# Fitting a minibinder to a fish metalloendopeptidase

A protein surface rich in polar groups poses a chemical problem: water already satisfies them, so a binder must replace the hydrogen bonds it displaces. This site on a metalloendopeptidase from teleost fish mixes charged side chains and exposed loop backbone with a few greasy spots. Our binder is a helical protein of 64 residues.

Target sequence: MKCILGLVVLVAVSAWAEEEALTTSERIERANRDIVRSPDEPYVEDDVAYDSEAERNADPCTSRGCMWPKSSDGMVYVPYTISSAYSSREVAIIERGLQSFHEVSCIRFVKHSSQRDYLKIQSLNGCYSYIGRRNYGQDLSLQRSGCVYYDTVQHEVLHALGFHHEQKRSDRDQYIRIVLENVIPGKEHNFDKINTLNQGTTYDYGSVMHYSKYAFSKNNQPTLVAIPDPSVQFGVATEMSQKDILRLNRLYNC

Starting binder: MSFEDYLFRKFGGVNPKFRPLMVRWFLRKFERYKAGDQAALEILRQQMDNEEDRQELLRQVEAQ

Modelled complex:
Amino acid sequence: MKCILGLVVLVAVSAWAEEEALTTSERIERANRDIVRSPDEPYVEDDVAYDSEAERNADPCTSRGCMWPKSSDGMVYVPYTISSAYSSREVAIIERGLQSFHEVSCIRFVKHSSQRDYLKIQSLNGCYSYIGRRNYGQDLSLQRSGCVYYDTVQHEVLHALGFHHEQKRSDRDQYIRIVLENVIPGKEHNFDKINTLNQGTTYDYGSVMHYSKYAFSKNNQPTLVAIPDPSVQFGVATEMSQKDILRLNRLYNC
Amino acid sequence: MSFEDYLFRKFGGVNPKFRPLMVRWFLRKFERYKAGDQAALEILRQQMDNEEDRQELLRQVEAQ
């Protein structure tokens, strides 16, 4: 009896410690790893949702006004709902993540009432968000198992505000090398480049939007290597970086 | 000059409404560094755009 109880405690403590040590990128990839999506679900590449595969190939949220509108008082109000499926503890985590934007920018999340455009925060299959404002009540998925963490909330909300992954920058090849031979077959497209809205900031190894060193690795070997110095640490953020905050403020003219 | 004063000068072009909150972000990392978290210094350096600014940051940290 006592030995069995001691073993259960050790396993539980070990699982807790491992989960707390995960970076944002690791949490999202782990939560999304084995999801097989039905035709009724949106087209999702990694954690980015599109209404169709054709939309993925269209002009990114940079040239067509997919930003949330600015009010006359200088604030950007983003309406939201939180599904009743979440516990009170999970709601508190989600709302703390939203509140963090109020503290550093002109973004203001408000409870949805009658607005057409809003974030529907729900526990769907995996962690995902659309890029920018979609002109309807748009899903932001925070699956209860694996996605309801402060840094994951910040990451997915940044997508909804118009931001892509850092390593997709058109200039990323000056800062990292992709090791395709270590990538899971069929996942290579996750490393495609996009004309991102960088707001005059340089590449940010510390962005909460940056992949980890082992993202989509089939063999636990690095899929990304920093250049010219391979010892540079990246993809280990657990909150928005200063450059994430700066880009947000510049994009919305805060 | 204090590290806080350095940061306020460094970010003098940021909207005055939000500049103190951005400065606080840096101060939190600096406190972690002072408490022995050596990785916090690299986190601070990564937020600078060029080597000149990284070297100035290092000088300011070490002057404390």
């Amino acid at each position: 009896m006592k030995c069995i109880l001691g073993l259960v405690v050790l396993v539980a403590v070990s699982a807790w410690a491992e989960e707390e040590a995960l970076t944002t990128s690791e949490r999202i990839e782990r939560a999304n790893r084995d999801i097989v999506r039905s035709p009724d679900e949106p087209y999702v590449e990694d954690d980015v949702a599109y209404d169709s595969e054709a939309e993925r190939n269209a002009d990114p949220c940079t040239s067509r006004g997919c930003m949330w509108p600015k009010s006359s008082d200088g604030m950007v109000y983003v309406p939201y709902t939180i599904s009743s499926a979440y516990s009170s503890r999970e709601v508190a985590i989600i709302e703390r993540g939203l509140q963090s934007f109020h503290e550093v920018s002109c973004i203001r999340f408000v409870k949805h009432s009658s607005q057409r455009d809003y974030l529907k925060i729900q526990s769907l299959n995996g962690c995902y968000s659309y890029i920018g404002r979609r002109n309807y009540g748009q899903d932001l998925s925070l699956q209860r198992s694996g996605c309801v963490y402060y840094d994951t909330v910040q990451h997915e909300v940044l997508h909804a505000l118009g931001f892509h992954h850092e390593q997709k920058r058109s200039d990323r090849d000056q800062y990292i090398r992709i090791v395709l031979e270590n990538v899971i077959p069929g996942k290579e497209h996750n490393f495609d480049k996009i004309n991102t809205l960088n707001q005059g900031t340089t590449y940010d190894y510390g962005s909460v939007m940056h992949y980890s060193k082992y993202a989509f690795s089939k063999n636990n070997q690095p899929t990304l290597v920093a250049i010219p110095d391979p010892s540079v640490q990246f993809g280990v953020a657990t909150e928005m970086s200063q450059k994430d905050i700066l880009r947000l403020n510049r994009l919305y003219n805060c | 000059m204090s590290f806080e004063d350095y940061l306020f000068r460094k970010f003098g072009g940021v909207n005055p409404k939000f500049r103190p909150l951005m400065v606080r972000w840096f101060l939190r990392k600096f406190e972690r560094y002072k408490a022995g978290d050596q990785a916090a210094l690299e986190i601070l350096r990564q937020q600078m755009d060029n080597e000149e600014d990284r070297q100035e940051l290092l000088r300011q940290v070490e002057a404390q």

All structures and binding changes here are computed predictions for each variant, not measurements. Each design mutates the current lead, initially the starting binder, and is compared with it.

## The loop after helix 3

The first design is D49G. The binder's D49 forms a salt bridge with target K243, and both packs against and hydrogen-bonds to T202. The variant brings a large predicted affinity loss, with no reliable bound arrangement. Glycine removes the carboxylate and loosens the backbone, and either could matter.

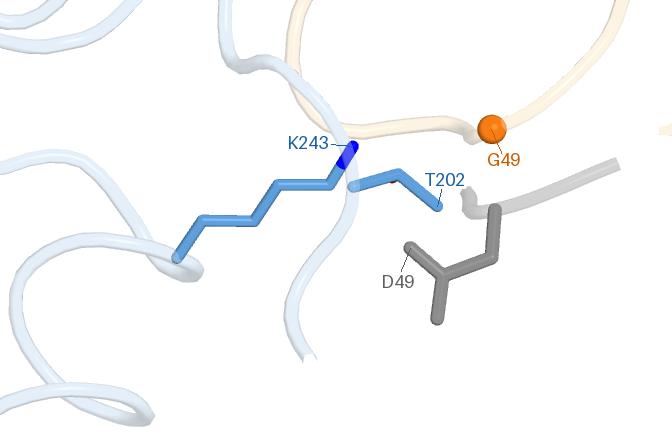
D49G beside target T202 and K243, with the old side chain in gray, the new residue in orange and target residues in blue. Here and below, any dashes link polar atoms that lie close in one sampled model; some don't hold up in repeat predictions, and the text doesn't count them.

Next door, M48N replaces a methionine that only grazes target K243. The mutation renders the binder far less sticky in the prediction, again without a dependable pose. So faint a contact does not explain this, though methionine may support the binder's own structure.

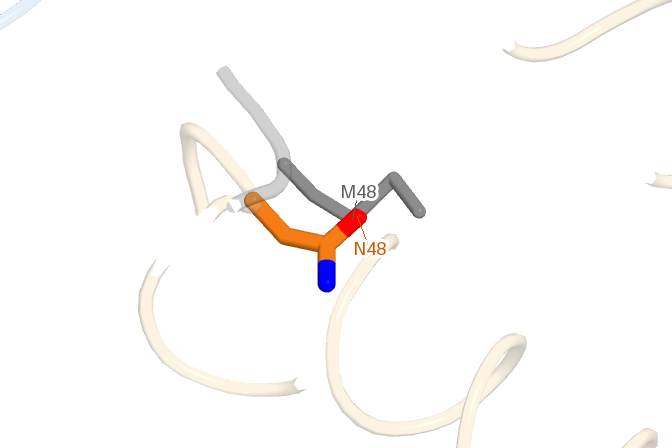
M48N, with no target residue close enough to be drawn.

## Helices 1 and 2

L21G removes a helix 2 leucine that rests on target E103 and V104. With it applied, binding is predicted to improve, and this becomes the current lead. G21 hardly reaches either residue, while binder D49 gains a hydrogen bond to the T202 backbone. Perhaps leucine crowded the acidic E103, and removing it lets the binder settle.

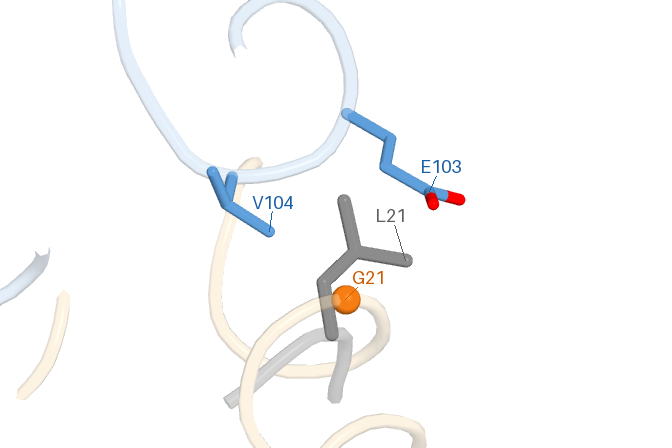
L21G beside target E103 and V104.

F11Y adds a hydroxyl to a helix 1 ring that has no steady target contact. The result is a large predicted affinity gain, so Y11 joins G21 in the lead. The tyrosine packs on target Q242 and hydrogen-bonds to it, plausibly because the hydroxyl can reach the glutamine's amide. Elsewhere, binder Q47 loses its bond to S241, and D49 gives up its packing and backbone bond at T202.

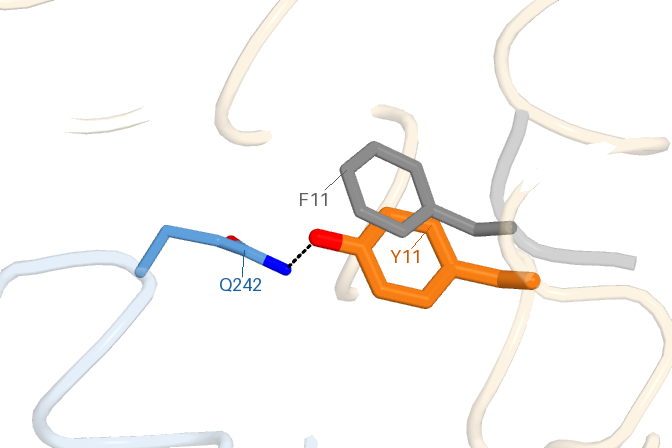
F11Y beside target Q242.

F18Y makes the same substitution in helix 2, where F18 lies against target M75, V104, S105, C106 and C254. It leaves the binder less sticky in the model. Y18 keeps this packing except at M75, and binder N15 now packs on C254. The hydroxyl finds no hydrogen-bond partner, a likely cost in this fairly nonpolar patch.

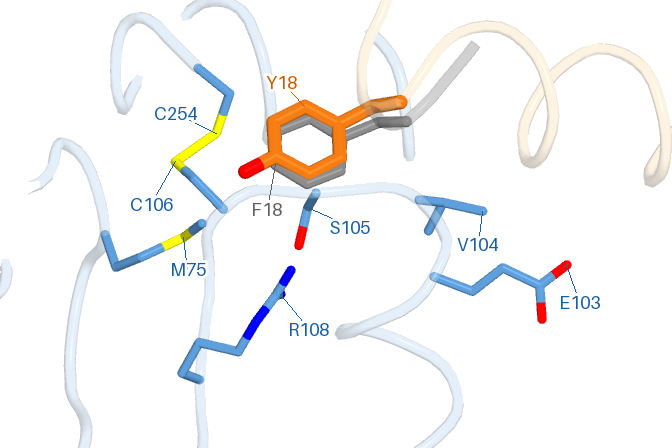
F18Y among target residues including M75, V104, S105, C106 and C254.

## The middle of helix 2

W25Y changes a tryptophan that packs on target S241 and Q242 and hydrogen-bonds to the M240 backbone. With tyrosine here, predicted binding is greatly reduced. The binder shifts, with Y25 packing on V104 and I245 and bonding to Q154 and E239. Binder F18 loses V104, Q46 its bond to Q233, and Q47 its bond to D204. Tyrosine apparently cannot reproduce the geometry of the indole and its NH donor.

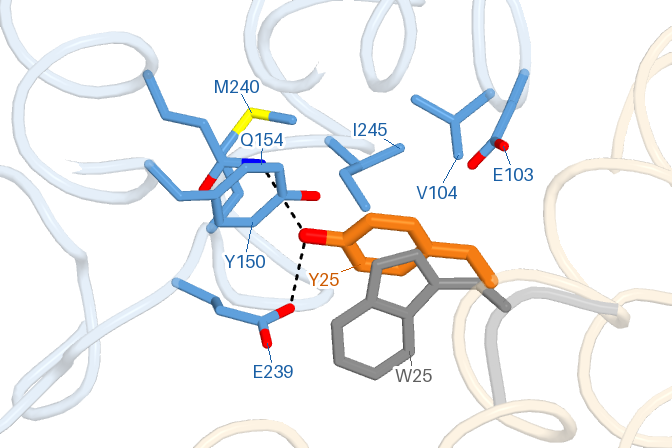
W25Y with the old binder laid onto the variant's pose, near target residues including V104, Q154, E239, M240 and I245.

W25V swaps that same indole, with its M240 bond, for a small branched group. Predicted affinity drops steeply, and no convincing pose emerges. Valine offers neither a side-chain donor nor a broad face, which suggests that hydrophobicity alone is insufficient here.

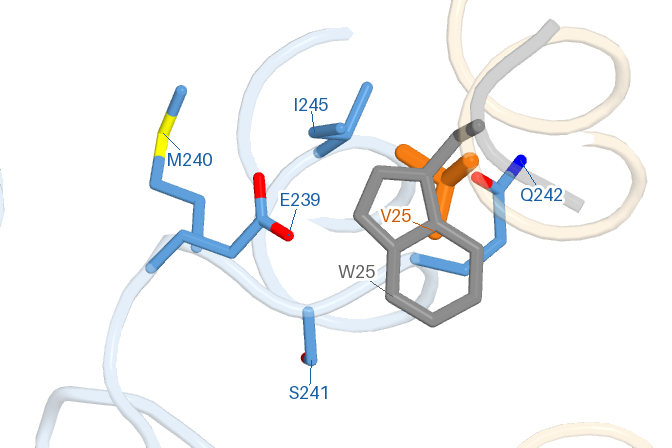
W25V laid onto the lead's pose, beside target E239, M240, S241, Q242 and I245.

## Around target C254 and Q242

N15R alters a binder loop asparagine that hydrogen-bonds to the backbone of target C254. The mutation makes the modelled binder much less sticky. R15 keeps that bond, although binder K17 stops packing on M75. The contacts leave the size of the loss unexplained, but extra positive charge near target K70 could contribute.

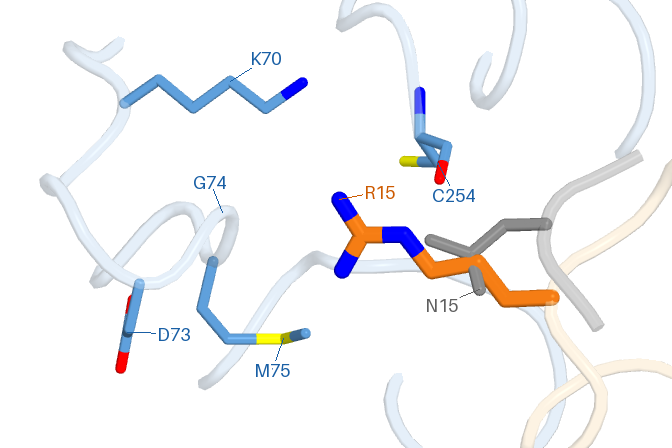
N15R near target K70, D73, G74, M75 and C254.

M22S shortens a helix 2 methionine that packs on target Q242 and I245. With it applied, binding is expected to be much weaker. S22 retains only Q242, while binder Y11 loses its hydrogen bond to Q242 and F18 loses M75. A small polar group probably leaves this hydrophobic spot poorly filled.

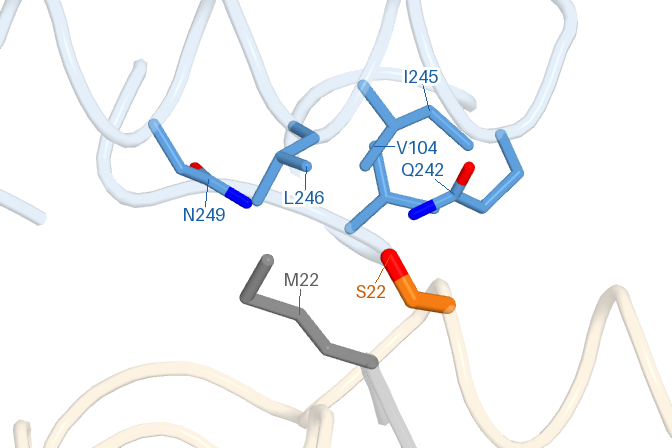
M22S among target V104, Q242, I245, L246 and N249.

Q47F targets helix 3, where the binder's glutamine packs on Q242 and hydrogen-bonds to target D204 and the backbone of Q242 and K243. The variant shows a large predicted affinity loss and has no trustworthy pose. An amide both donates and accepts hydrogen bonds, so a phenyl ring likely strands these polar partners.

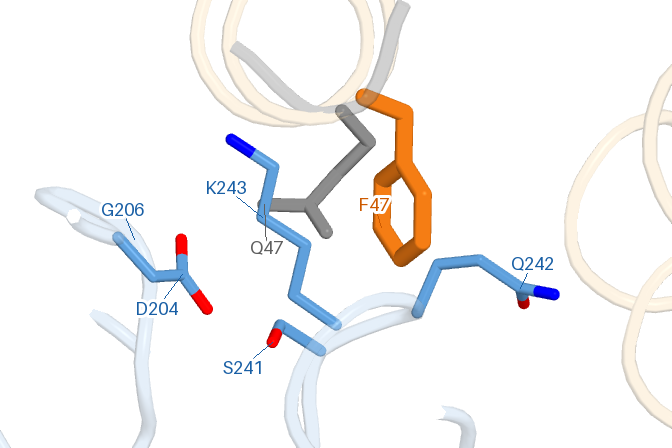
Q47F laid onto the lead's pose, beside target D204, G206, S241, Q242 and K243.

M22I returns to the methionine lying against target Q242 and I245. It renders the binder stickier in the prediction, and the lead now carries F11Y+L21G+M22I. I22 packs on V104 instead, where a compact, branched hydrocarbon may fit more snugly than flexible methionine. Binder N15 loses its bond to C254, and Y11 its bond to Q242. The latter vanishes with serine too, so it cannot explain why the two mutations differ.

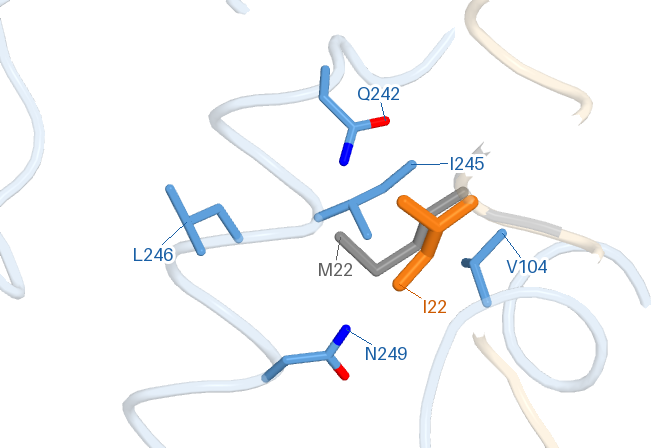
M22I among target V104, Q242, I245, L246 and N249.

## Along the target's E239 to K243 stretch

R28Y replaces a helix 2 arginine that just brushes target E239. With it applied, predicted binding falls sharply, and the binder cannot be placed with confidence. The slight contact explains little, though losing a positive charge near the glutamate may matter.

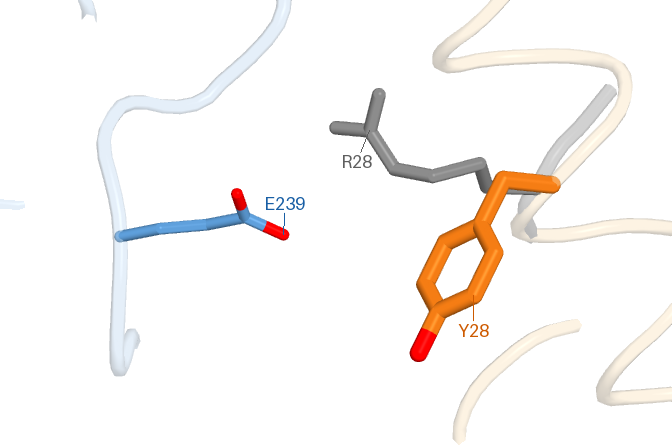
R28Y laid onto the lead's pose, beside target E239.

Q47F is now tried on the lead carrying I22, where the glutamine has the same hydrogen bonds and packs on both target Q242 and K243. Again there is a large predicted affinity loss, without a reliable pose. The apparent need for a polar side chain survives the change at position 22.

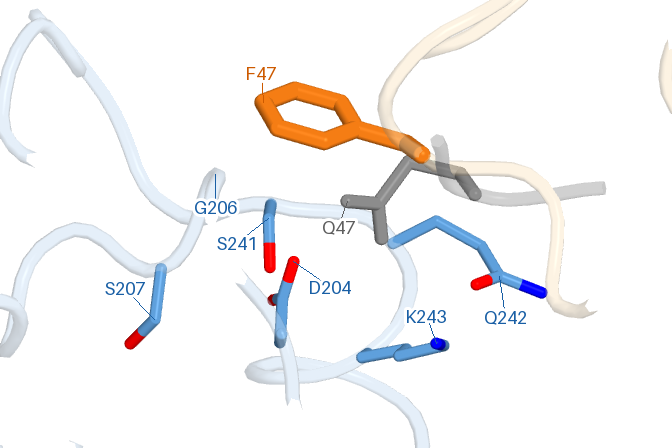
Q47F beside target D204, G206, S207, S241, Q242 and K243.

W25Y also returns in this background, with W25 still on target S241 and Q242 and bonded to the M240 backbone. It makes the binder far less sticky in the model. This time no credible alternative pose appears, reinforcing the inference that the indole's shape and donor suit this stretch.

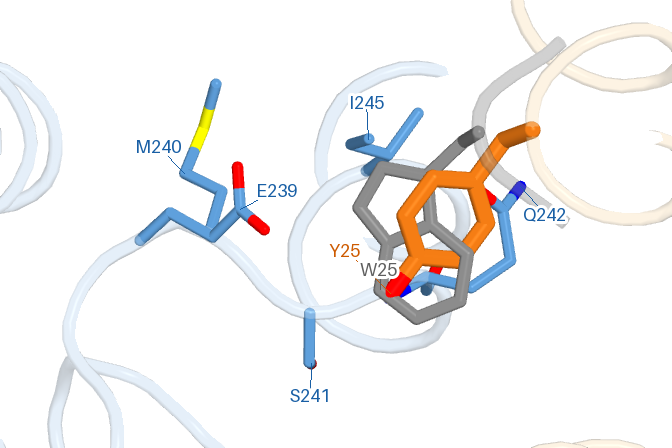
W25Y beside target E239, M240, S241, Q242 and I245.

F26A trims a helix 2 ring that packs on target Q242. With alanine here, expected binding is greatly reduced, and the pose becomes uncertain. A methyl group probably cannot cover the glutamine, and the ring may also brace the binder's core.

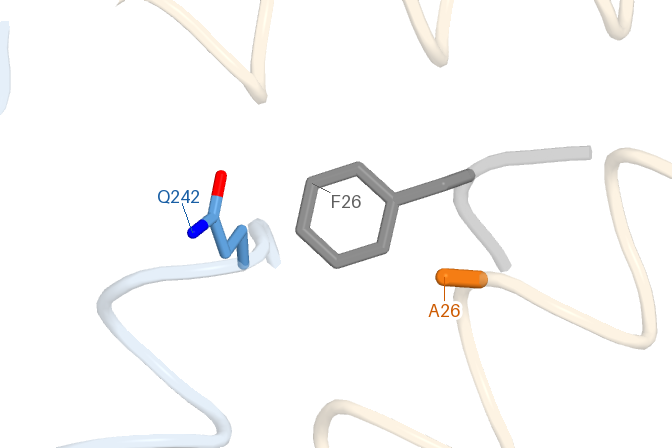
F26A beside target Q242.

## The contact with target V104

I22V takes one carbon from the isoleucine resting on target V104. Predicted affinity is about level, and the lead keeps I22. V22 packs on V104 as well, suggesting that the shared branched, nonpolar shape matters more than the extra carbon.

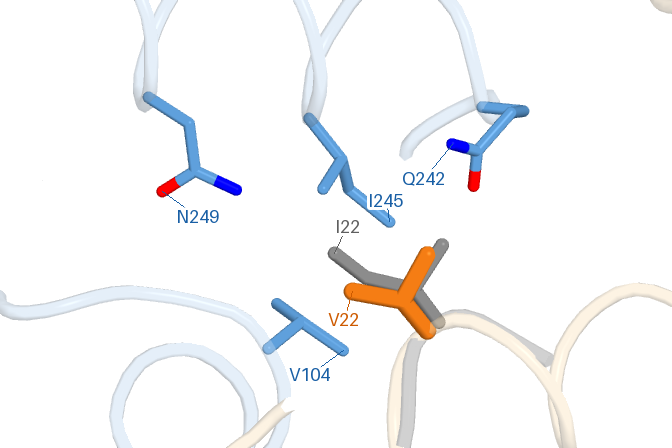
I22V among target V104, Q242, I245 and N249.

## What this target asks of a binder

The best design overall is F11Y+L21G+M22I, with a confidently modelled interface and far stronger predicted binding than the start.

Final binder: MSFEDYLFRKYGGVNPKFRPGIVRWFLRKFERYKAGDQAALEILRQQMDNEEDRQELLRQVEAQ

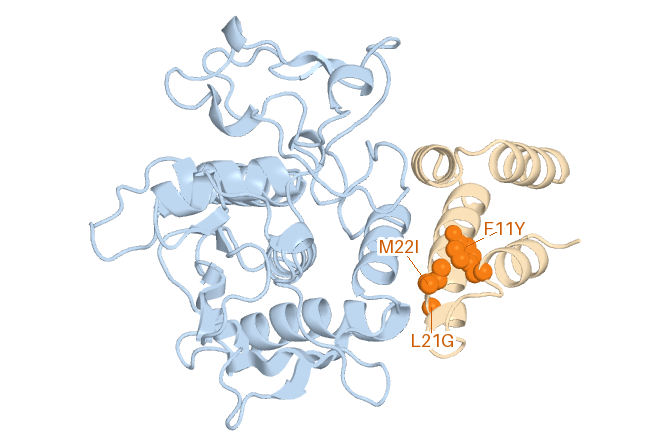
The final complex, with the target in pale blue, the binder in pale orange and side chains that differ from the start as orange spheres.

Around target V104, the predictions favor nonpolar packing from phenylalanine at binder position 18 and isoleucine or valine at 22, with glycine preferred over leucine at 21. Along target M240 to Q242, they favor tryptophan at 25 for its broad face and backbone hydrogen bond, and phenylalanine at 26. Tyrosine is preferred at 11, although its Q242 contact does not persist in the final model.

The polar side rests on binder Q47, bonding to D204 and the target backbone, and D49, pairing with T202 and K243. Binder K17 on M75, K29 with E239, and Q46 with Q233 and K243 complete the interface but are untested.

The predictions discourage a hydroxyl at 18 or 22, smaller residues at 25 or 26, arginine at 15, and removing the polar groups at 47 or 49. They also favor keeping M48 and R28, which matter more than their light contacts suggest.